# Reading a nanobody interface on alpha-ribazole phosphatase

The starting design is a 114-residue nanobody that sits against several helices and neighbouring loops of a Bacteroidota alpha-ribazole phosphatase. Every structure and binding outcome here is a prediction from a modelled interface, with nothing measured.

Target: MEIYLVRHTETVCEKGICYGQADVQIKPNYLSIFESIKNQIPKGAIVYSSSLKRCTILANYISSENYKTDSRLMEMNFGDWELKKWNDISLETMNPWMQDFVNVSVPNGESFIQLHKRVVSFLNDLKQSNSSNPVVIITHAGVIRSVLCQIYNLPLQDAFQYKVDFGEVKKIKL

Starting nanobody: DVQLQESGGGLVQAGGSLRLSCAASGSFFFLFQTGWWRQAPGKEREFVARIFFLGFTQLADSVKGRFTISIDSAENTLALQMNRLKPEDTAVYYCFARGTKRYWGQGTQVTVSS

Predicted structure:
Amino acid sequence: MEIYLVRHTETVCEKGICYGQADVQIKPNYLSIFESIKNQIPKGAIVYSSSLKRCTILANYISSENYKTDSRLMEMNFGDWELKKWNDISLETMNPWMQDFVNVSVPNGESFIQLHKRVVSFLNDLKQSNSSNPVVIITHAGVIRSVLCQIYNLPLQDAFQYKVDFGEVKKIKL
Amino acid sequence: DVQLQESGGGLVQAGGSLRLSCAASGSFFFLFQTGWWRQAPGKEREFVARIFFLGFTQLADSVKGRFTISIDSAENTLALQMNRLKPEDTAVYYCFARGTKRYWGQGTQVTVSS
């Protein structure tokens, strides 16, 4: 199965702001970027999207409103840290997570292994669909890293070796 | 495995500057977290500065405005620029990286004389 992983385009958030499931908007003047992404997507592809608006706006554009949302494709829930500056989060609060982001949950949020489990659940359902058409998944950096760890059998602790840029399209096989 | 090697320590007068460098021998220098910790005689090891998510930085309050942390991607090295040094900054400075395992360097001595 041929899969195209797409990260949403740049958001209105300033650099250094933590956001995951907070429903932030993308920067304006996105149409030329959306067109470039659409040109990298095969025709007749089945489009899945995170339910967050920064993803669904792109999904709607490239699929002419013919896409499916799945909440398992949402970014990590950063809980109490959502919309704070990373530098303003206290060391006492952050240090346990910094020592083991895979297994330690953000306060009132997720751990990376929890995100990974819901992503794998989605991938398993997708495999069982046995689609002959290419699949497009419009999602977030954390989800893309989780998929790449699964496909390439990489430990989750090493997920950040995968650089994932805004608007980037990655082709993989499932 | 990642092996870490610090350099750049030494003796400096108060108000002076030093630049520490950490070279990595593995493929994962760009892990989730990399940074600097220090240990003064008779004290526990304490956090100094880190880079995480390949770009976000955090510094301890005691060094904000004086220290700067950076990665030189061409040389695959982590640097700590230490300015306006105080005797209280005297410690062994350890390079740290977090990936599949926790990796520590051997440490480099920084001594700040008054």
């Amino acid at each position: 199965m041929e899969i195209y992983l797409v990260r949403h385009t740049e958001t209105v958030c300033e650099k250094g702001i933590c956001y995951g499931q907070a429903d932030v908007q993308i920067k304006p003047n996105y149409l030329s970027i959306f067109e470039s992404i659409k040109n990298q997507i095969p025709k007749g592809a089945i489009v899945y999207s995170s339910s967050l608006k920064r993803c669904t706006i792109l999904a709607n554009y490239i699929s002419s409103e013919n896409y499916k949302t799945d909440s398992r494709l949402m970014e990590m829930n950063f809980g109490d840290w959502e919309l704070k500056k990373w530098n303003d989060i206290s060391l006492e609060t952050m240090n346990p997570w910094m020592q083991d982001f895979v297994n330690v949950s953000v306060p009132n949020g997720e751990s990376f292994i929890q995100l990974h489990k819901r992503v794998v659940s989605f991938l398993n359902d997708l495999k069982q669909s046995n689609s002959s058409n290419p699949v497009v998944i419009i999602t977030h950096a954390g989800v893309i890293r989780s998929v790449l760890c699964q496909i390439y059998n990489l430990p989750l602790q090493d997920a950040f070796q995968y650089k994932v840029d805004f608007g980037e399209v990655k082709k993989i096989k499932l | 495995d990642v092996q870490l090697q610090e350099s750049g320590g030494g003796l400096v007068q108060a108000g002076g500057s030093l630049r520490l460098s950490c070279a990595a021998s593995g493929s994962f220098f760009f892990l989730f977290q990399t940074g600097w910790w220090r240990q003064a005689p008779g004290k526990e090891r304490e956090f100094v500065a880190r880079i995480f998510f390949l770009g976000f930085t955090q510094l301890a309050d005691s060094v904000k405005g004086r220290f700067t942390i950076s990665i030189d991607s061409a040389e695959n090295t982590l640097a700590l620029q230490m300015n306006r040094l105080k005797p209280e900054d005297t410690a062994v400075y350890y390079c740290f990286a977090r990936g599949t395992k926790r990796y520590w360097g051997q440490g480099t001595q920084v001594t700040v004389s008054s």

Numbering runs sequentially along each chain, not by an antibody scheme. The binder's F32 in CDR1 and F52, F53 and F56 in CDR2 cover a hydrophobic patch that includes target W86, W97, M98 and F160. Framework F47 rests on target L91, while the binder's Q33, R50, Q58 and CDR3 add hydrogen bonds. Each round makes substitutions in the parent, the best design so far.

## 1. Tighter or looser binding after F28L/T100S?

Neither, really, in the prediction. Position 28 in CDR1 has no lasting contact with the target as either residue. In CDR3, serine keeps threonine's hydroxyl and repeats its backbone and side-chain hydrogen bonds to target D158, so the missing methyl group seems dispensable. The parent stays.

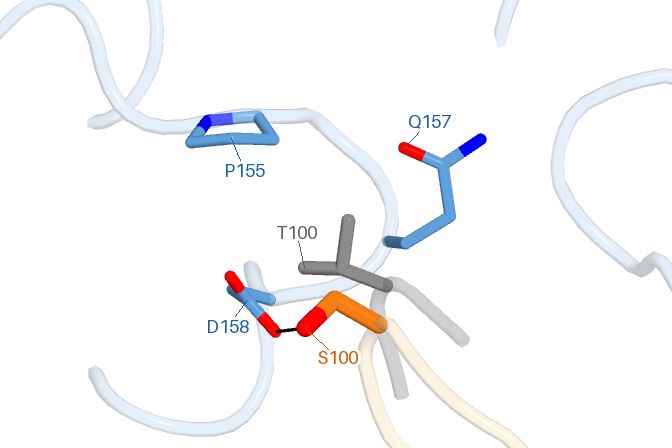
T100S beside target Q157 and D158, with the old side chain gray, the new one orange and target residues blue. Dashes in these pictures mark polar contacts in a single prediction; the text counts only contacts that most of the models share.

## 2. Does F32E/R98M compromise recognition of the target?

Yes, predicted recognition suffers badly, and no reliable pose emerges. The binder's F32 lies against target W97, M98, F101 and F160, a greasy setting that probably suits a charged glutamate poorly. Methionine in CDR3 also cannot reproduce R98's side-chain hydrogen bond to the backbone of target Q99. Both substitutions are dropped.

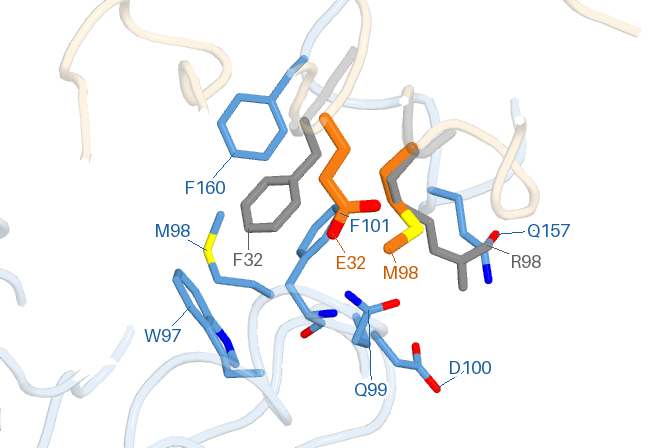
F32E/R98M laid onto the parent's pose, near target W97, M98, Q99, F101 and F160.

## 3. Is F32M/F52R a gain, a loss or a wash?

A large predicted loss, with no trustworthy placement on the target. Methionine is hydrophobic but lacks F32's flat ring, and arginine brings a charge to where F52 meets target W86, M94 and M98. Either could be responsible, and neither is kept.

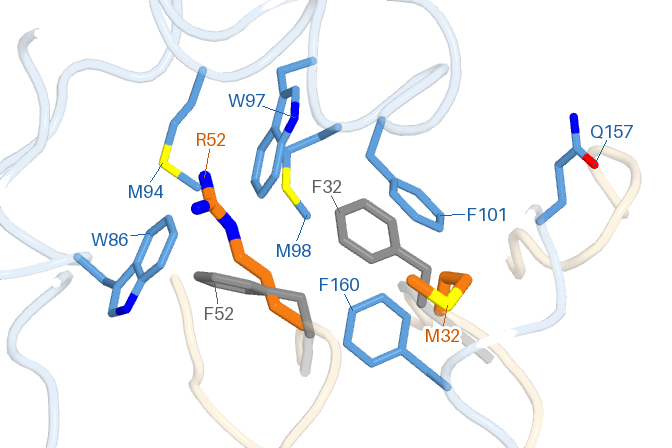
F32M/F52R laid onto the parent's pose, among target W86, M94, W97, M98 and F160.

## 4. What is the expected effect of G55D/R98S?

It is expected to enhance binding. In CDR2, G55 has no steady contact, whereas D55 lies against target K15 and forms a salt bridge with it. In CDR3, S98 gives up arginine's hydrogen bond to the backbone of target Q99 and makes no lasting contact. The new charge pair is a plausible source of the gain, though removing arginine may also help. This becomes the parent.

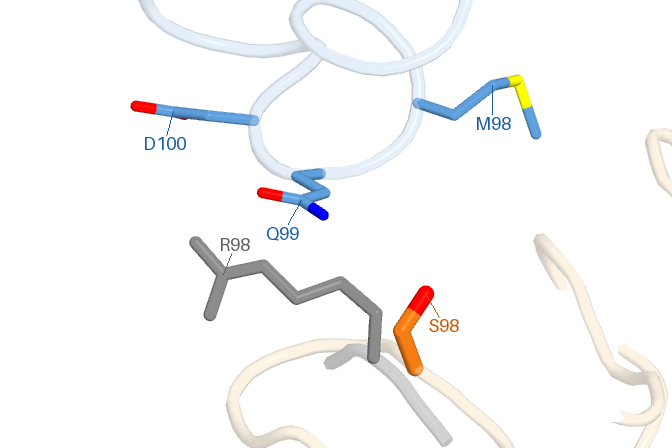
R98S beside target M98, Q99 and D100.

## 5. Would F52S/F56S be a step backward?

Yes, predicted binding worsens sharply, and the pose becomes uncertain. Both CDR2 rings touch target W86 in the parent, with F52 also reaching target M94 and M98, and F56 reaching target G16. Two small polar serines probably leave too much of that surface uncovered. The parent stands.

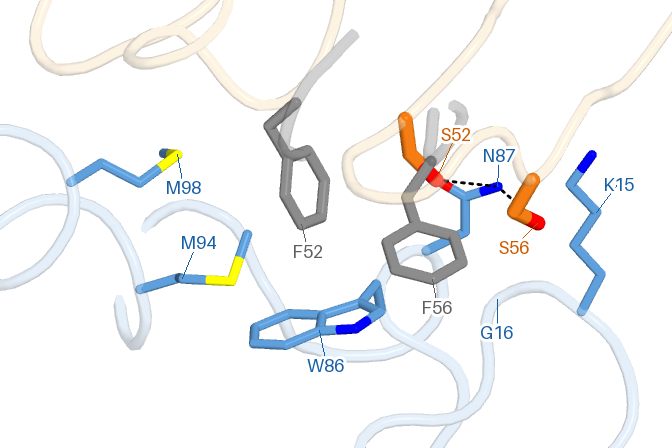
F52S/F56S near target G16, W86, M94 and M98.

## 6. Does F52R/D55G give better affinity than the parent?

No, predicted affinity is far poorer, with no dependable pose. Returning to glycine removes the carboxylate that pairs with target K15, but the starting design docks with glycine there. Suspicion therefore falls on arginine replacing F52 against target W86, M94 and M98, as it also does in round 3. The pair is discarded.

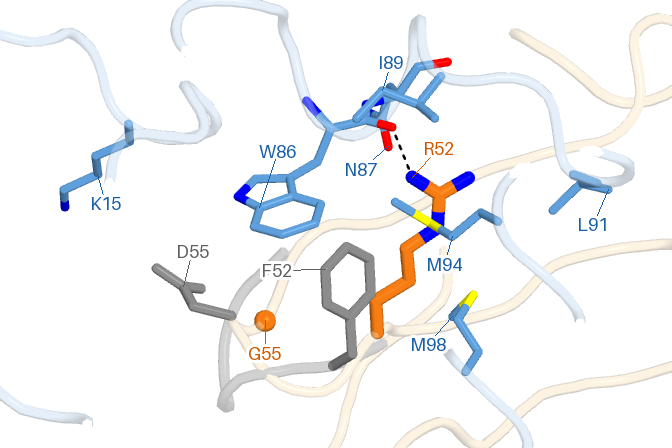
F52R/D55G near target K15, W86, M94 and M98.

## 7. Tighter or looser binding after R50E/F53H/G99S?

Much looser, by prediction, and the model cannot place the binder with confidence. R50E reverses the charge of a CDR2 residue that bonds to target N95 and rests on target M98. F53H puts a more polar ring against target W86, W97 and F160. G99S adds a side chain where CDR3 grazes target Q157 and D158. The three effects cannot be separated, and none carries forward.

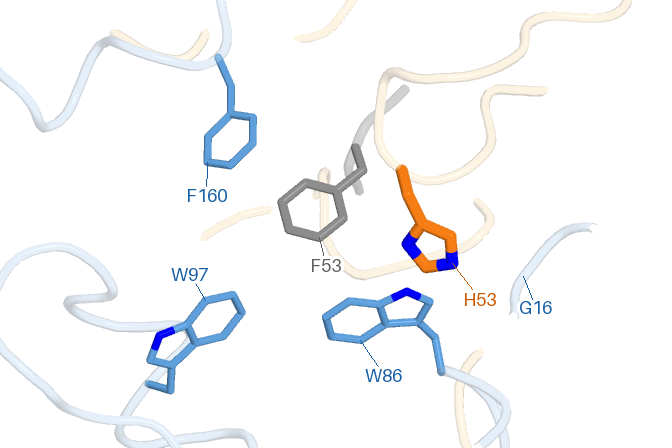
F53H near target W86, W97 and F160.

## 8. Does R50V/Q58I/L59Y compromise recognition?

Yes, modelled recognition weakens. In CDR2, V50 loses the hydrogen bond to target N95 and only brushes target M98. I58 still touches target M94 but loses glutamine's contact with target L91 and its bond to the backbone of target I89. Y59 preserves a backbone bond to target N87.

Nearby, the binder's F52 trades target M94 for W97, and F53 leaves target W86. Branched hydrocarbons seem poor replacements for long, polar-tipped side chains here, so the parent stays.

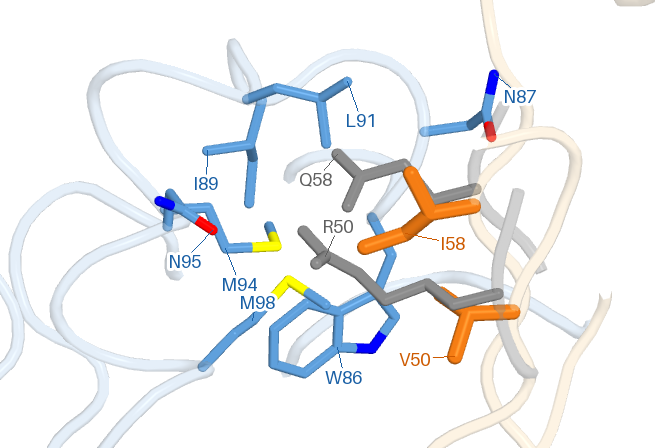
R50V/Q58I near target I89, L91, M94, N95 and M98.

## 9. Is L31N/R50M a gain, a loss or a wash?

A heavy predicted loss, leaving no convincing pose. L31 in CDR1 only skims target F160, and asparagine makes that spot polar. Methionine at 50 keeps much of arginine's length but lacks its charge and hydrogen-bond donors. Position 50 is a shared suspect with rounds 7 and 8, though it never changes alone. Neither substitution is kept.

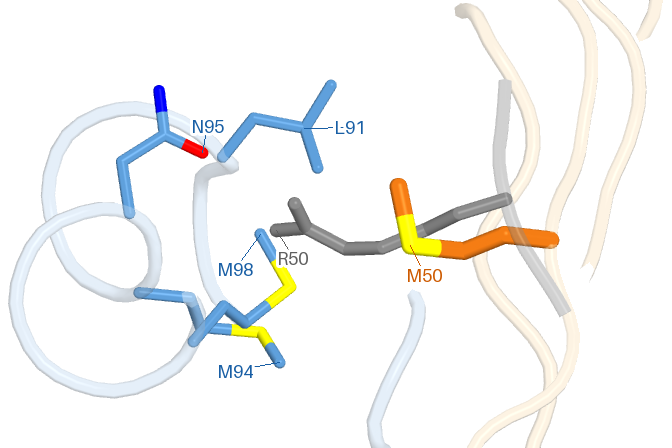
R50M near target L91, M94, N95 and M98.

## 10. What is the expected effect of L31M/F53L/T100S?

Binding is expected to improve. M31 skims target F160 as leucine does, and S100 keeps both bonds to target D158. L53 meets the same target W86, W97 and F160 as phenylalanine, so an aromatic ring is not required there.

The binder's L54 now also reaches target F160, while its K64 loses a bond to the backbone of target N87. The smaller residue at 53 may let CDR2 settle more closely, but no substitution is isolated. All three join the parent.

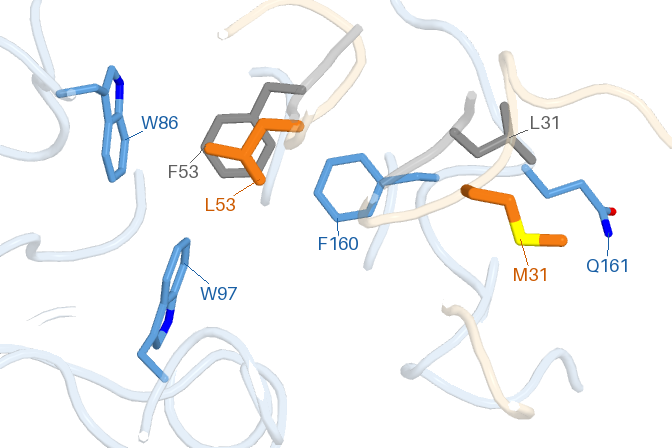
L31M/F53L near target W86, W97, F160 and Q161.

## 11. Would F30K/F56I be a step backward?

No, it is a predicted step forward. In CDR1, K30 lies against target Q161 as phenylalanine does and adds a backbone-to-backbone hydrogen bond with it. I56 lets go of target G16 but stays on target W86.

The binder's T57 gains a backbone bond to target N87, and its Q58 switches from the backbone of target I89 to that of W86. The gain may come from better backbone alignment more than from lysine's charge. This is the new parent.

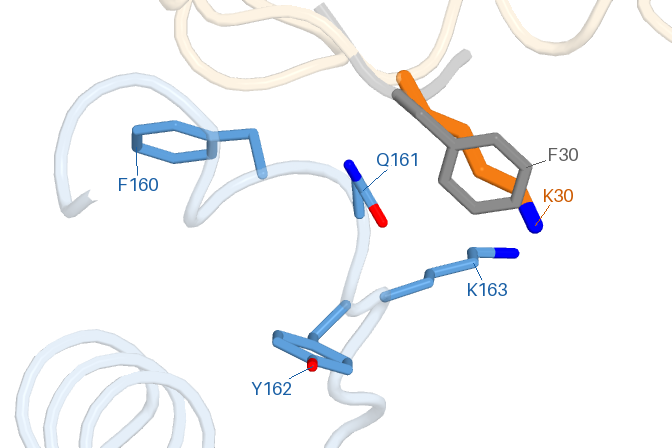
F30K beside target F160, Q161 and K163.

## 12. Does K30S/S98K/G99N give better affinity than the parent?

No, computed affinity is far poorer. S30 still touches target Q161 but loses the backbone bond. K98 gains a bond to the backbone of target Q99, and N99, like glycine, only grazes target Q157 and D158.

Despite a few other new contacts, the binder's F32 comes off target W97 and M98, and its Q33 stops packing against target M98. A bulkier CDR3 may be prying CDR1 off the hydrophobic patch. The parent is retained.

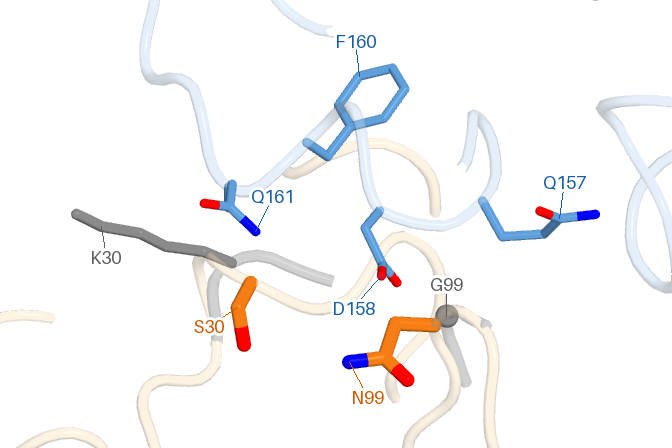
K30S/G99N near target Q157, D158, F160 and Q161.

## 13. Tighter or looser binding after Q33F/S98K?

Looser, the prediction says. F33 in CDR1 still rests on target M98 but cannot make glutamine's hydrogen bond to its backbone. K98 now leans on target Q99. The binder's R50 and R102 gain hydrogen bonds, but F52 and L53 lose target W97, and K30 loses its backbone bond to target Q161. The new contacts apparently do not repay the old ones, and the pair is dropped.

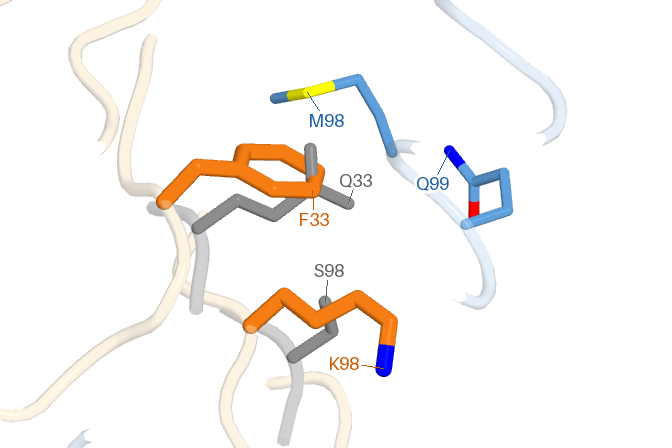
Q33F/S98K beside target M98 and Q99.

## 14. Does K30L/G99N/S100E compromise recognition?

Yes, predicted recognition declines. L30 touches target Q161 without the backbone bond. N99 gains a hydrogen bond to target D158, but E100 loses both of serine's bonds to that residue and rests on target Q157 instead. A carboxylate is probably a poor neighbour for an aspartate that accepts a hydroxyl so readily. The parent is unchanged.

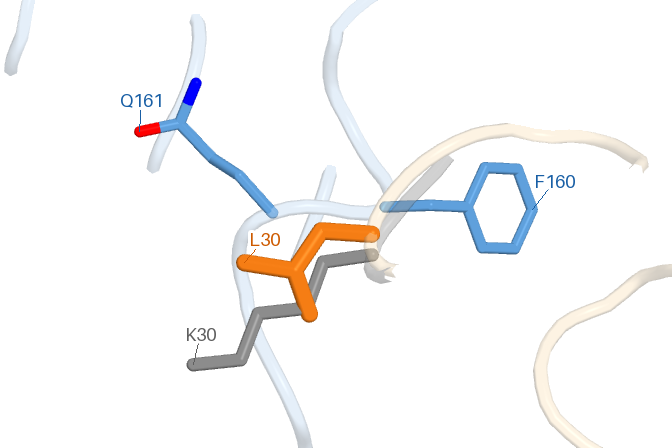
K30L beside target F160 and Q161.

## 15. Is R50F/Q58M a gain, a loss or a wash?

A predicted loss. In this parent, R50 simply packs against target M98, and F50 keeps that contact while adding target L91. M58 shifts from target L91 to M94 and gives up the bond to the backbone of target W86. The binder's Q33 also loses its bond to target M98, although R102 gains one to target Q99. As in round 8, making these two positions hydrophobic seems to cost useful hydrogen bonds. Neither change is kept.

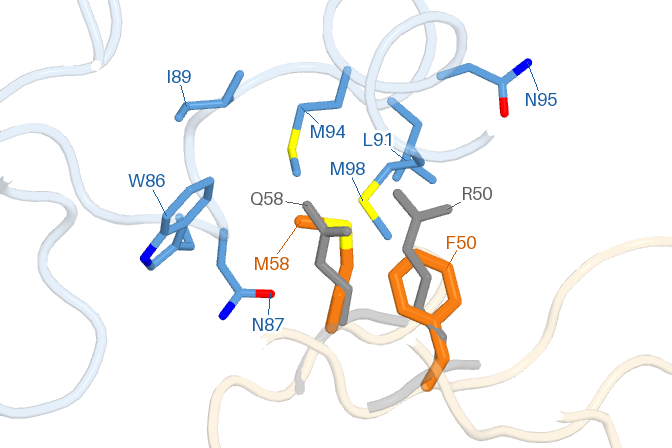
R50F/Q58M near target W86, L91, M94 and M98.

## 16. What is the expected effect of S98K/G99N?

It is expected to diminish binding greatly. K98 bonds to the backbone of target Q99, and N99 hardly touches target D158. As in round 12, the binder's R50 gains target N95 and F52 gains target F101, yet F32 leaves target W97 and M98. K30 loses its backbone bond to target Q161 even without being substituted. The CDR3 pair is thus enough for a large predicted loss, probably by displacing CDR1, and it is discarded.

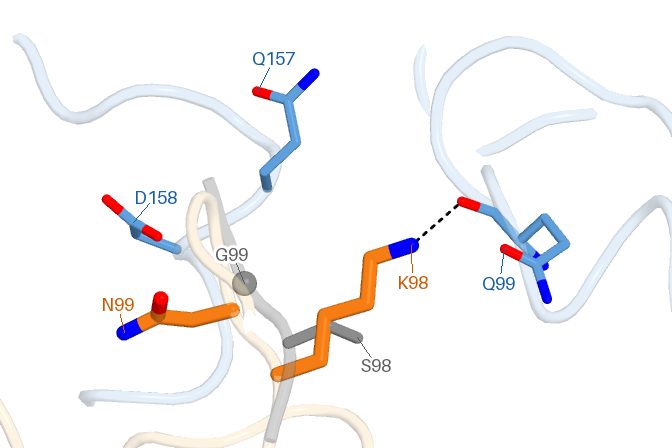
S98K/G99N near target Q99, Q157 and D158.

## 17. Would F32I/R50V/L53Y be a step backward?

Yes, a long one in the prediction, with no credible pose. Isoleucine replaces the ring that spans target W97, M98, F101 and F160, and valine shortens the side chain resting on target M98. Tyrosine brings bulk and a hydroxyl to L53's place among target W86, W97 and F160. Each could disturb the packing, and the parent stays.

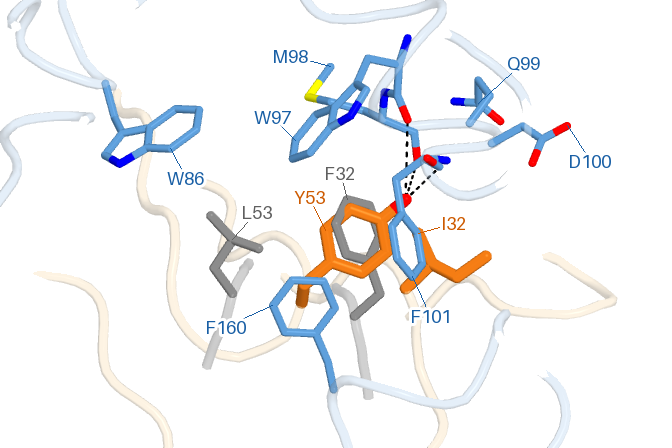
F32I/L53Y near target W86, W97, M98, F101 and F160.

## What this target wants

The best design comes from round 11 and carries F30K/L31M/F53L/G55D/F56I/R98S/T100S. Its modelled interface is confident, and it is predicted to bind far better than the start.

Final nanobody: DVQLQESGGGLVQAGGSLRLSCAASGSFFKMFQTGWWRQAPGKEREFVARIFLLDITQLADSVKGRFTISIDSAENTLALQMNRLKPEDTAVYYCFASGSKRYWGQGTQVTVSS

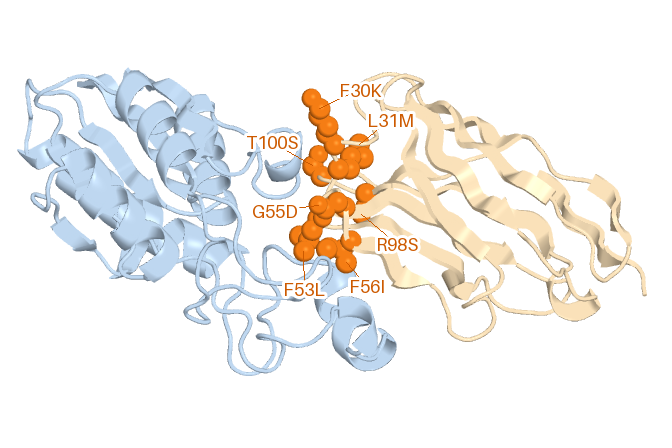
The final complex, with the target pale blue, the binder pale orange and side chains that differ from the start as orange spheres.

The predictions favor hydrophobic cover over target W86, M94, W97, M98 and F160. Keep phenylalanine at binder positions 32 and 52, since every variant replacing either loses a reliable pose, though always alongside other substitutions. Leucine at 53 and isoleucine at 56 serve well without rings.

Around that core, they favor the binder's Q33 and Q58 bonding to the target backbone, a small hydroxyl at 100 for target D158, and K30 with its backbone paired to target Q161. Arginine remains the best-supported choice at binder position 50. The binder's D55 arrives with a gain, but its salt bridge to target K15 is not among the final contacts, so its role is less certain.

The predictions argue against charged or small polar residues in the core, an acid facing target D158, hydrophobic replacements for the binder's glutamines, and enlarging binder S98 and G99 together. A new hydrogen bond appears to be worth little if it comes at the cost of packing on the hydrophobic patch.